The target is ribosomal RNA large subunit methyltransferase H, a bacterial enzyme that methylates 23S ribosomal RNA. The site combines a helix near its N-terminus with loops and a helix toward its C-terminus. A 67-residue minibinder covers this surface with two helices, the loop between them and an extended tail.

Target sequence: MKIRILTIGQKMPAWVLTGFEDYFKRIQPFVQTQVIELPMAKRGKNDSDADILKYCQIEGESILAALKPNEVLIALEVGGRELSTEKLADTMKSWMLEGHDIALAIGGPDGLSDQVRKAAAWHWSLSKLTMPHPMVRILLIEQLYRAMSINHNHPYHRA

Starting binder sequence: GEKDKEEFEELIKEFEKVFPDIGTPEQREFLVKRLRRMDLNIAKKIVKNLIEWLKEQGPDGYKFVAV

The predicted pose of the binder on its target:
Amino acid sequence: MKIRILTIGQKMPAWVLTGFEDYFKRIQPFVQTQVIELPMAKRGKNDSDADILKYCQIEGESILAALKPNEVLIALEVGGRELSTEKLADTMKSWMLEGHDIALAIGGPDGLSDQVRKAAAWHWSLSKLTMPHPMVRILLIEQLYRAMSINHNHPYHRA
Amino acid sequence: GEKDKEEFEELIKEFEKVFPDIGTPEQREFLVKRLRRMDLNIAKKIVKNLIEWLKEQGPDGYKFVAV
């Protein structure tokens, strides 16, 4: 099983990389994980709803083009199901047992396109509450590592 | 250790002081809660740099998202 994080946003600030890379390295002994950064559509100053929809569509096309054959696509979005850390750990254990390759999609600042949501096998919400967009990937990788810490009885999950 | 925990809590106080008008109290508390649960050394680096980044962007220079 491999996990690929398909995330909109390239050339992130150094603090994003610092926060992400530590957990990204820590998770590798538990599960092979990759990150694929995809370009963010350039926003204007006074974008209309139609402009925003177009940006999401461009970003969504990039996500879908980056998928590999036979990957199970999971969309991260506020409308998805929320998972406890324990339930995520159980889900990841099932992925490993079944030998699934997983693609986790993180949209841009305005979310995922309808095309990506429709192509996804299911939808996952990290939080109904908001956060700065660059934090999304950091919280995702930390949550994956915490779930794998449960599966491996590593003391991290007790924090 | 204890010194590292004290430094982290001072960074959290600075974050809350610098950005009292950013988002709702619930949104800020959610983020702070997640940071408190992270590895302490990593959380300190994230918070320190996040404060600096937010100061550079100003109140209109970034977007909050729900995912």
């Amino acid at each position: 099983m491999k996990i690929r994080i398909l995330t909109i946003g390239q050339k992130m600030p150094a603090w994003v990389l610092t926060g992400f890379e530590d957990y990204f390295k820590r998770i590798q002994p538990f599960v092979q994980t990759q990150v694929i950064e995809l370009p963010m559509a350039k926003r204007g100053k006074n974008d209309s709803d139609a402009d925003i929809l177009k940006y999401c569509q461009i970003e969504g096309e990039s996500i879908l083009a980056a998928l590999k054959p036979n990957e199970v696509l999971i969309a991260l979005e506020v409308g998805g199901r929320e998972l406890s850390t324990e339930k995520l750990a159980d889900t990841m254990k099932s992925w490993m047992l079944e030998g699934h390759d997983i693609a986790l999609a993180i949209g841009g600042p305005d979310g995922l396109s309808d095309q990506v949501r429709k192509a996804a096998a299911w939808h996952w919400s990290l939080s109904k509450l908001t956060m700065p967009h660059p934090m999304v990937r950091i919280l995702l990788i930390e949550q994956l590592y915490r779930a794998m810490s449960i599966n491996h009885n590593h003391p991290y999950h007790r924090a | 250790g204890e010194k590292d925990k004290e430094e982290f809590e001072e960074l959290i106080k600075e974050f809350e002081k610098v950005f009292p008008d950013i988002g709702t109290p619930e949104q800020r508390e959610f983020l702070v809660k997640r940071l408190r649960r992270m590895d302490l050394n990593i959380a300190k680096k994230i918070v320190k740099n996040l404060i600096e980044w937010l100061k550079e962007q100003g109140p209109d220079g970034y977007k909050f998202v729900a995912v």

All structures and binding effects described here come from computation, not from experiment. Each mutant is made from the working design, the best sequence up to that point, and is compared with it. Changes are always to binder residues.

## Mutant 1: Phe30Leu

Phe30, in the binder's second helix, rests against target Ser127, Leu129 and Met131. With Phe30Leu, the predicted association is disfavored relative to the working design. Leucine retains only the contact with target Leu129, which suggests that it is too small to span the patch covered by the ring.

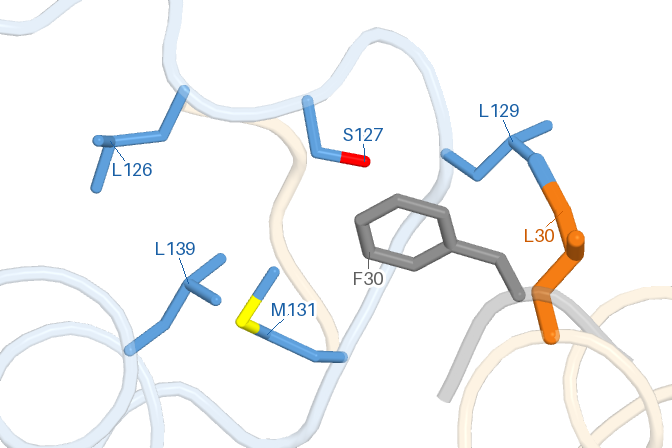
Phe30Leu, with the old side chain in gray, the new one in orange and target residues, including Ser127, Leu129 and Met131, in blue. Each close-up shows one of several predicted models, with close polar atoms joined by dashes; the text follows the consensus of the predictions, so the two can differ.

## Mutant 2: Phe30Ile and Leu31Ile

Isoleucine replaces both Phe30, over target Ser127, Leu129 and Met131, and its neighbor Leu31, which touches target Met135. This sequence is predicted to bind more loosely. Ile31 keeps target Met135 and adds Met131, but Ile30 reaches only Leu129. Loss of the ring is again a plausible cause, although the second change may contribute.

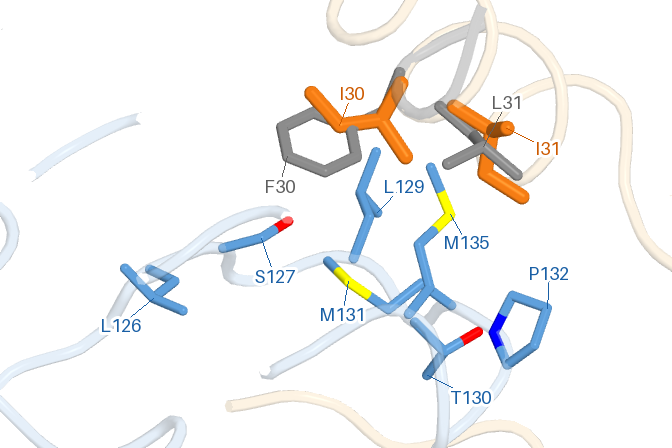
Phe30Ile and Leu31Ile beside target Ser127, Leu129, Met131 and Met135.

## Mutant 3: Ile46Tyr

Ile46, in the binder's third helix, lies against target Gly19 and Met135. The Ile46Tyr variant is computed to bind worse and is dropped. Its placement on the target is too uncertain for contacts to be assigned. The long aromatic side chain may not fit where the helices approach closely.

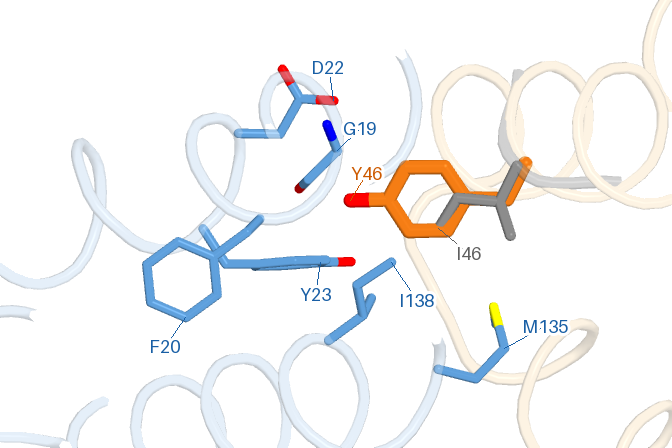
Ile46Tyr near target Gly19, Tyr23, Met135 and Ile138.

## Mutant 4: Met38Tyr and Val67Phe

Met38, in the binder's connecting loop, touches target Tyr23 and Glu142. Val67 ends the tail against target Leu76 and Val136, with its backbone hydrogen-bonded to Ser125, Leu126 and Ser127. Modelling of Met38Tyr with Val67Phe points to a probable loss in affinity. No reliable bound arrangement emerges, and either new ring could be crowding its site.

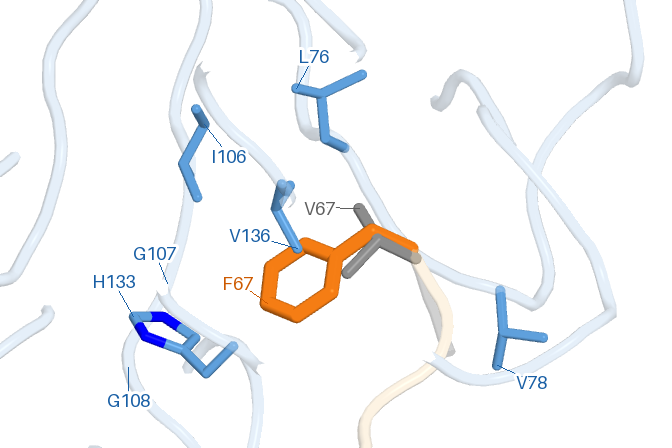
Val67Phe among target Leu76, Val78, Ile106 and Val136.

## Mutant 5: Asn49Val and Val67Glu

Asn49, in the binder's third helix, leans on target Trp15, while Val67 meets target Leu76 and Val136. Applied to the working design, Asn49Val with Val67Glu is predicted to disfavor binding. The complex cannot be modelled with confidence. Burying a carboxylate among nonpolar side chains is a likely cost, but its effect cannot be separated from that of Asn49Val.

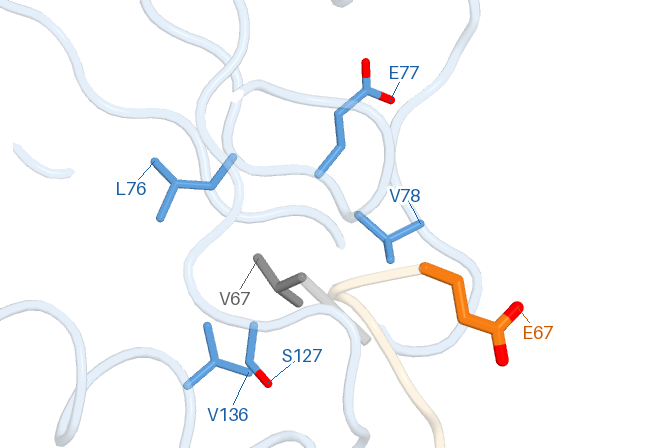
Val67Glu, laid onto the earlier design's pose, near target Leu76, Glu77, Val78 and Val136.

## Mutant 6: Val67Leu

This change lengthens the binder's last side chain, which faces target Leu76 and Val136. For the binder carrying Val67Leu, the predicted association is on par with the working design, so valine stays. Leucine has the same partners and backbone hydrogen bonds, so its extra carbon appears to be tolerated without finding new surface.

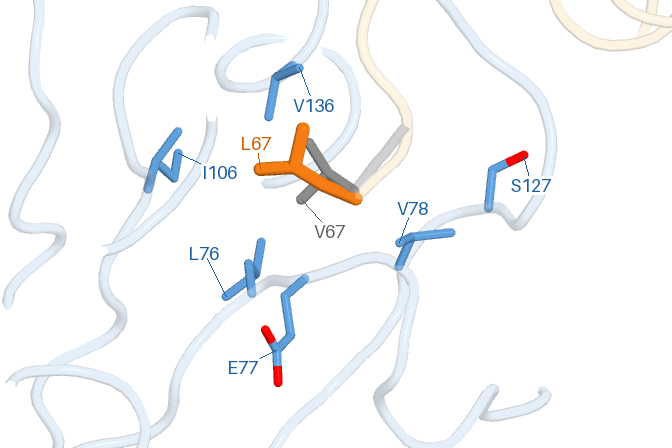
Val67Leu beside target Leu76, Ile106 and Val136.

## Mutant 7: Gln27Thr

Gln27, in the binder's second helix, touches target Thr130 and forms a hydrogen bond with it. The sequence containing Gln27Thr is predicted to bind about as tightly as before and is not adopted. Threonine preserves both interactions, suggesting that a shorter polar group can do the same job.

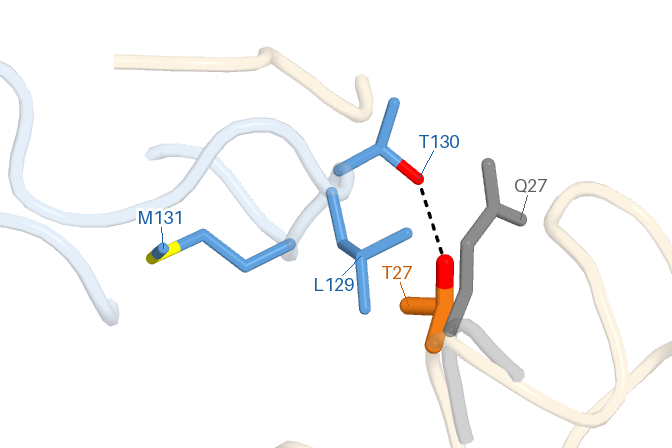
Gln27Thr next to target Leu129, Thr130 and Met131.

## Mutant 8: Leu35Phe and Ala66Gly

Leu35, in the binder's second helix, only grazes target Met135, and Ala66 in the tail sits against target Val78. The variant with Leu35Phe and Ala66Gly is computed to bind better and becomes the working design.

Phe35 now presses on target Met135, while Gly66 merely brushes target Glu77, Val78 and Thr130. Elsewhere, binder Leu50 reaches target Met135, binder Val67 meets target Leu126, and binder Lys45 forms a salt bridge with target Asp22. The ring may fill a gap and glycine may let the tail settle, but neither change can be credited alone.

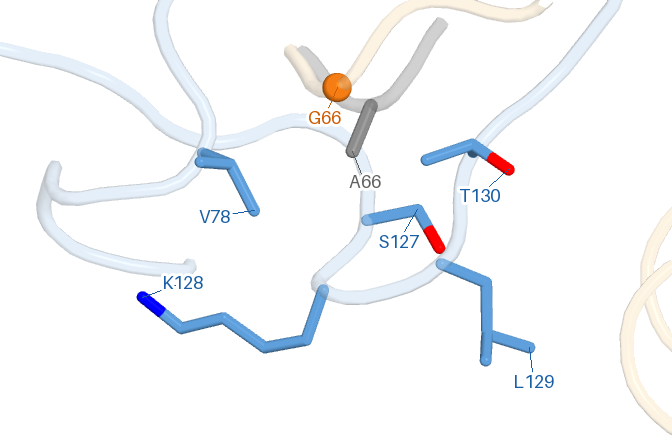
Ala66Gly near target Val78, Ser127 and Thr130.

## Mutant 9: Gly66Ala and Val67Ile

In the binder's tail, Gly66 makes only light contact, and Val67 lies against target Leu76, Leu126 and Val136. The computed reading of Gly66Ala with Val67Ile is a probable loss in affinity. Ala66 touches target Val78 and Thr130, whereas Ile67 loses the packing against target Leu126 and the hydrogen bond to Ser125. The two bulkier neighbors may together shift the end of the tail.

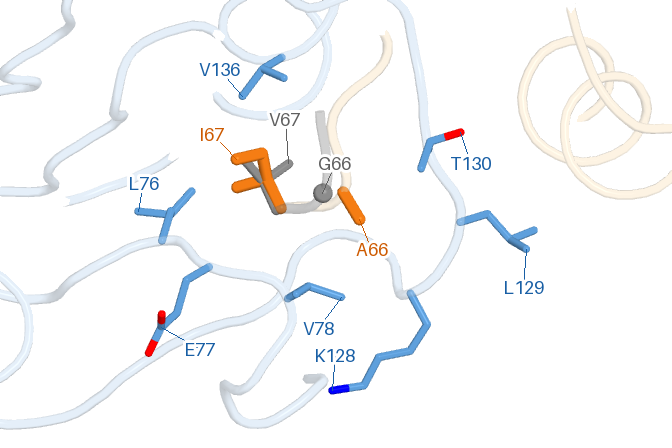
Gly66Ala and Val67Ile with target Leu76, Val78, Thr130 and Val136.

## Mutant 10: Arg34Thr and Val67Ile

Arg34, in the binder's second helix, contacts target Leu139 and Gln143, hydrogen-bonds to the Leu139 backbone and forms a salt bridge with Glu142. Binder Val67 adjoins target Leu76, Leu126 and Val136. Applied together, Arg34Thr and Val67Ile are expected to disfavor binding. Ile67 keeps valine's contacts, but Thr34 scarcely reaches target Leu139, making the loss of the long, charged arginine the likelier cause.

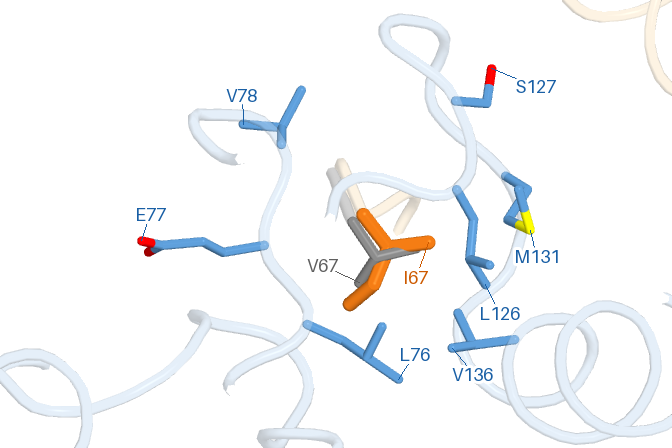
Val67Ile beside target Leu76, Leu126, Ser127 and Val136.

## Mutant 11: Asp39Ser

Asp39, in the binder's connecting loop, forms a salt bridge with target Arg26 and a backbone hydrogen bond to target Tyr23. With Asp39Ser, the modelled association is less favorable than that of the working design. Serine keeps the backbone bond and hydrogen-bonds to target Arg26, but a neutral hydroxyl probably cannot make up for the lost charge pair.

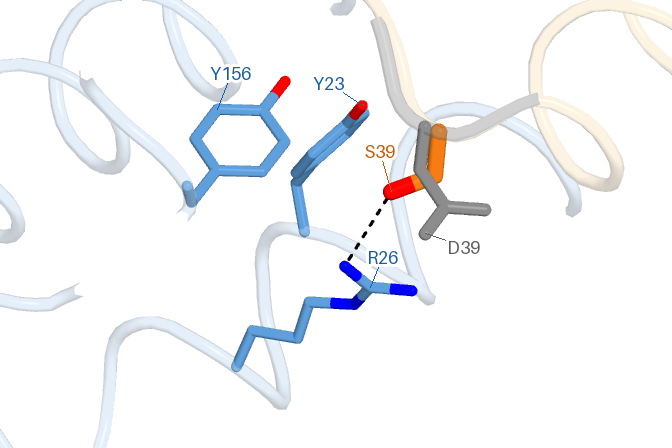
Asp39Ser with target Tyr23, Arg26 and Tyr156.

## Mutant 12: Tyr62Val

Tyr62, in the binder's tail, has no consistent contact with the target. The sequence containing Tyr62Val is predicted to bind far more tightly and becomes the working design. Val62 settles against target Pro132, and binder Lys63 no longer lies near the like charge of target Arg43. Both shifts may help, although they seem too modest to explain the whole gain.

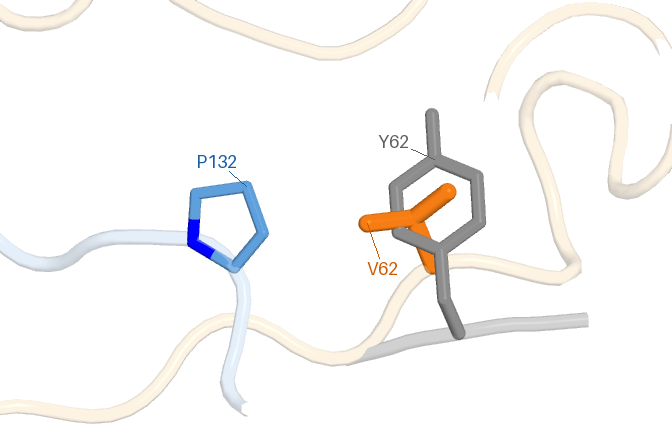
Tyr62Val beside target Pro132.

## Mutant 13: Ile42Gly and Phe64Asn

Ile42, in the binder's third helix, covers target Asp22 and Tyr23, and Phe64 in the tail spans target Thr130, Met131 and Pro132. The variant with Ile42Gly and Phe64Asn is predicted to bind worse and is set aside. Gly42 hardly meets its former partners, and Asn64 retains only target Met131. Binder Met38 and Asp39 also lose their hold on target Tyr23. Both changes remove nonpolar surface, so either could be responsible.

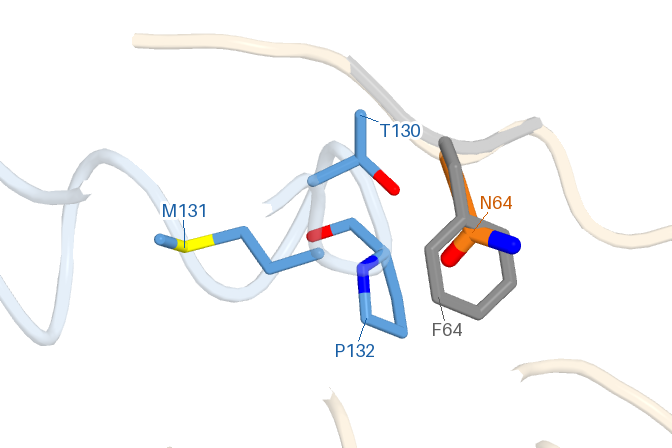
Phe64Asn alongside target Thr130, Met131 and Pro132.

## Mutant 14: Met38Lys

This change puts a positive charge in the binder's connecting loop, where Met38 lies against target Tyr23 and Glu142. The prediction for Met38Lys is a probable large loss in affinity. No dependable structure results, so the reason is tentative. Despite the nearby glutamate, this position may be too enclosed and hydrophobic for a charged amine.

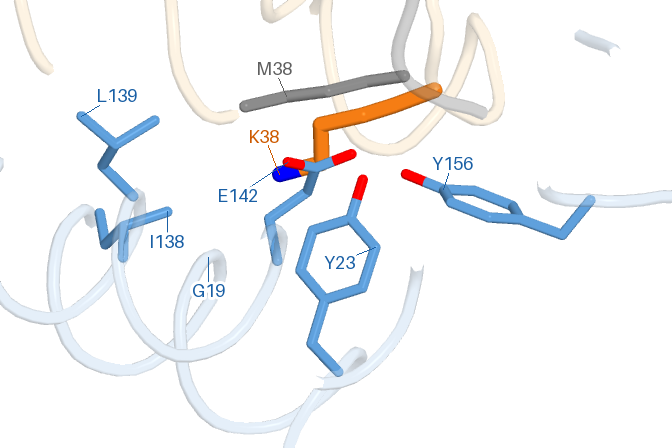
Met38Lys among target Tyr23, Ile138, Leu139 and Glu142.

## Mutant 15: Trp53Tyr

Trp53, in the binder's third helix, contacts target Pro13, Trp15 and Pro134. Applied to the working design, Trp53Tyr is computed to be roughly neutral for binding, and tryptophan stays. Tyrosine gives up target Pro13 but keeps Trp15 and Pro134, so a smaller aromatic ring appears sufficient.

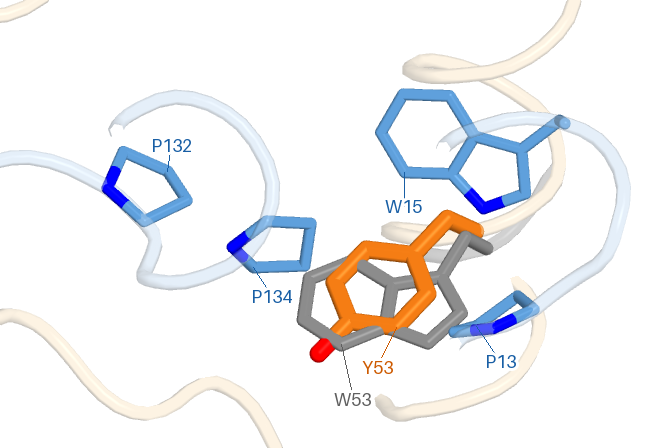
Trp53Tyr near target Pro13, Trp15 and Pro134.

## Mutant 16: Val67Ile

Binder Val67 now touches target Leu76, Leu126, Met131 and Val136, and this time it is changed alone. For the binder carrying Val67Ile, the predicted association is favored over the working design, and the change is kept.

Ile67 gains target Ile106 and Leu139 while giving up Met131 and the hydrogen bonds to Ser125 and Ser127. Fuller filling of the hydrophobic pocket may outweigh those losses. The poorer predictions for mutants 9 and 10 may therefore stem from their accompanying changes, although both also lack Val62.

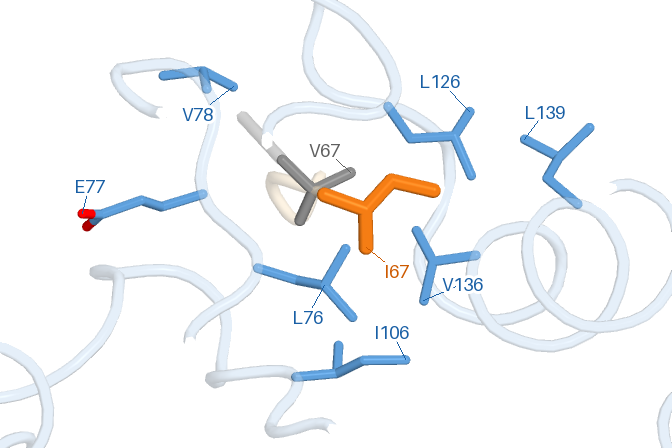
Val67Ile among target Leu76, Ile106, Leu126, Val136 and Leu139.

## The resulting design

The best design overall carries Leu35Phe, Tyr62Val, Ala66Gly and Val67Ile. It is predicted to bind far better than the starting sequence, and its interface is modelled with confidence.

Final binder sequence: GEKDKEEFEELIKEFEKVFPDIGTPEQREFLVKRFRRMDLNIAKKIVKNLIEWLKEQGPDGVKFVGI

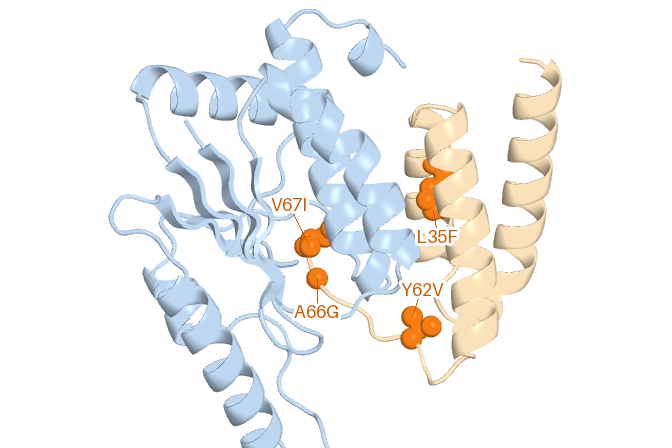
The whole final complex, with the target in pale blue, the binder in pale orange and the side chains that differ from the start as orange spheres.

The predictions favor a binder that covers the target's nonpolar stretch from Leu129 to Leu139 with both helices and tail. On the helices, binder position 30 does best with phenylalanine among the residues tried, and Phe35 joins Leu31, Ile46 and Leu50 around target Met135. The tail pairs its backbone with target Leu126, Met131 and His133. It fares best with a compact valine at 62, phenylalanine retained at 64, glycine at 66 and a branched isoleucine at 67, although the gain from Gly66 and Phe35 is seen only as a pair.

Around target Tyr23, the predictions favor a flexible, uncharged methionine at binder position 38 and a carboxylate at 39 to pair with target Arg26. Binder Arg34 and Ile42 also seem worth keeping, on the weaker evidence of double mutants. Binder position 27 accepts glutamine or threonine, and 53 accepts tryptophan or tyrosine. The changes to avoid are lysine at 38 above all, a smaller aliphatic residue at 30, serine at 39, tyrosine at 46 and, less certainly, a ring at 38 or a ring or negative charge at 67.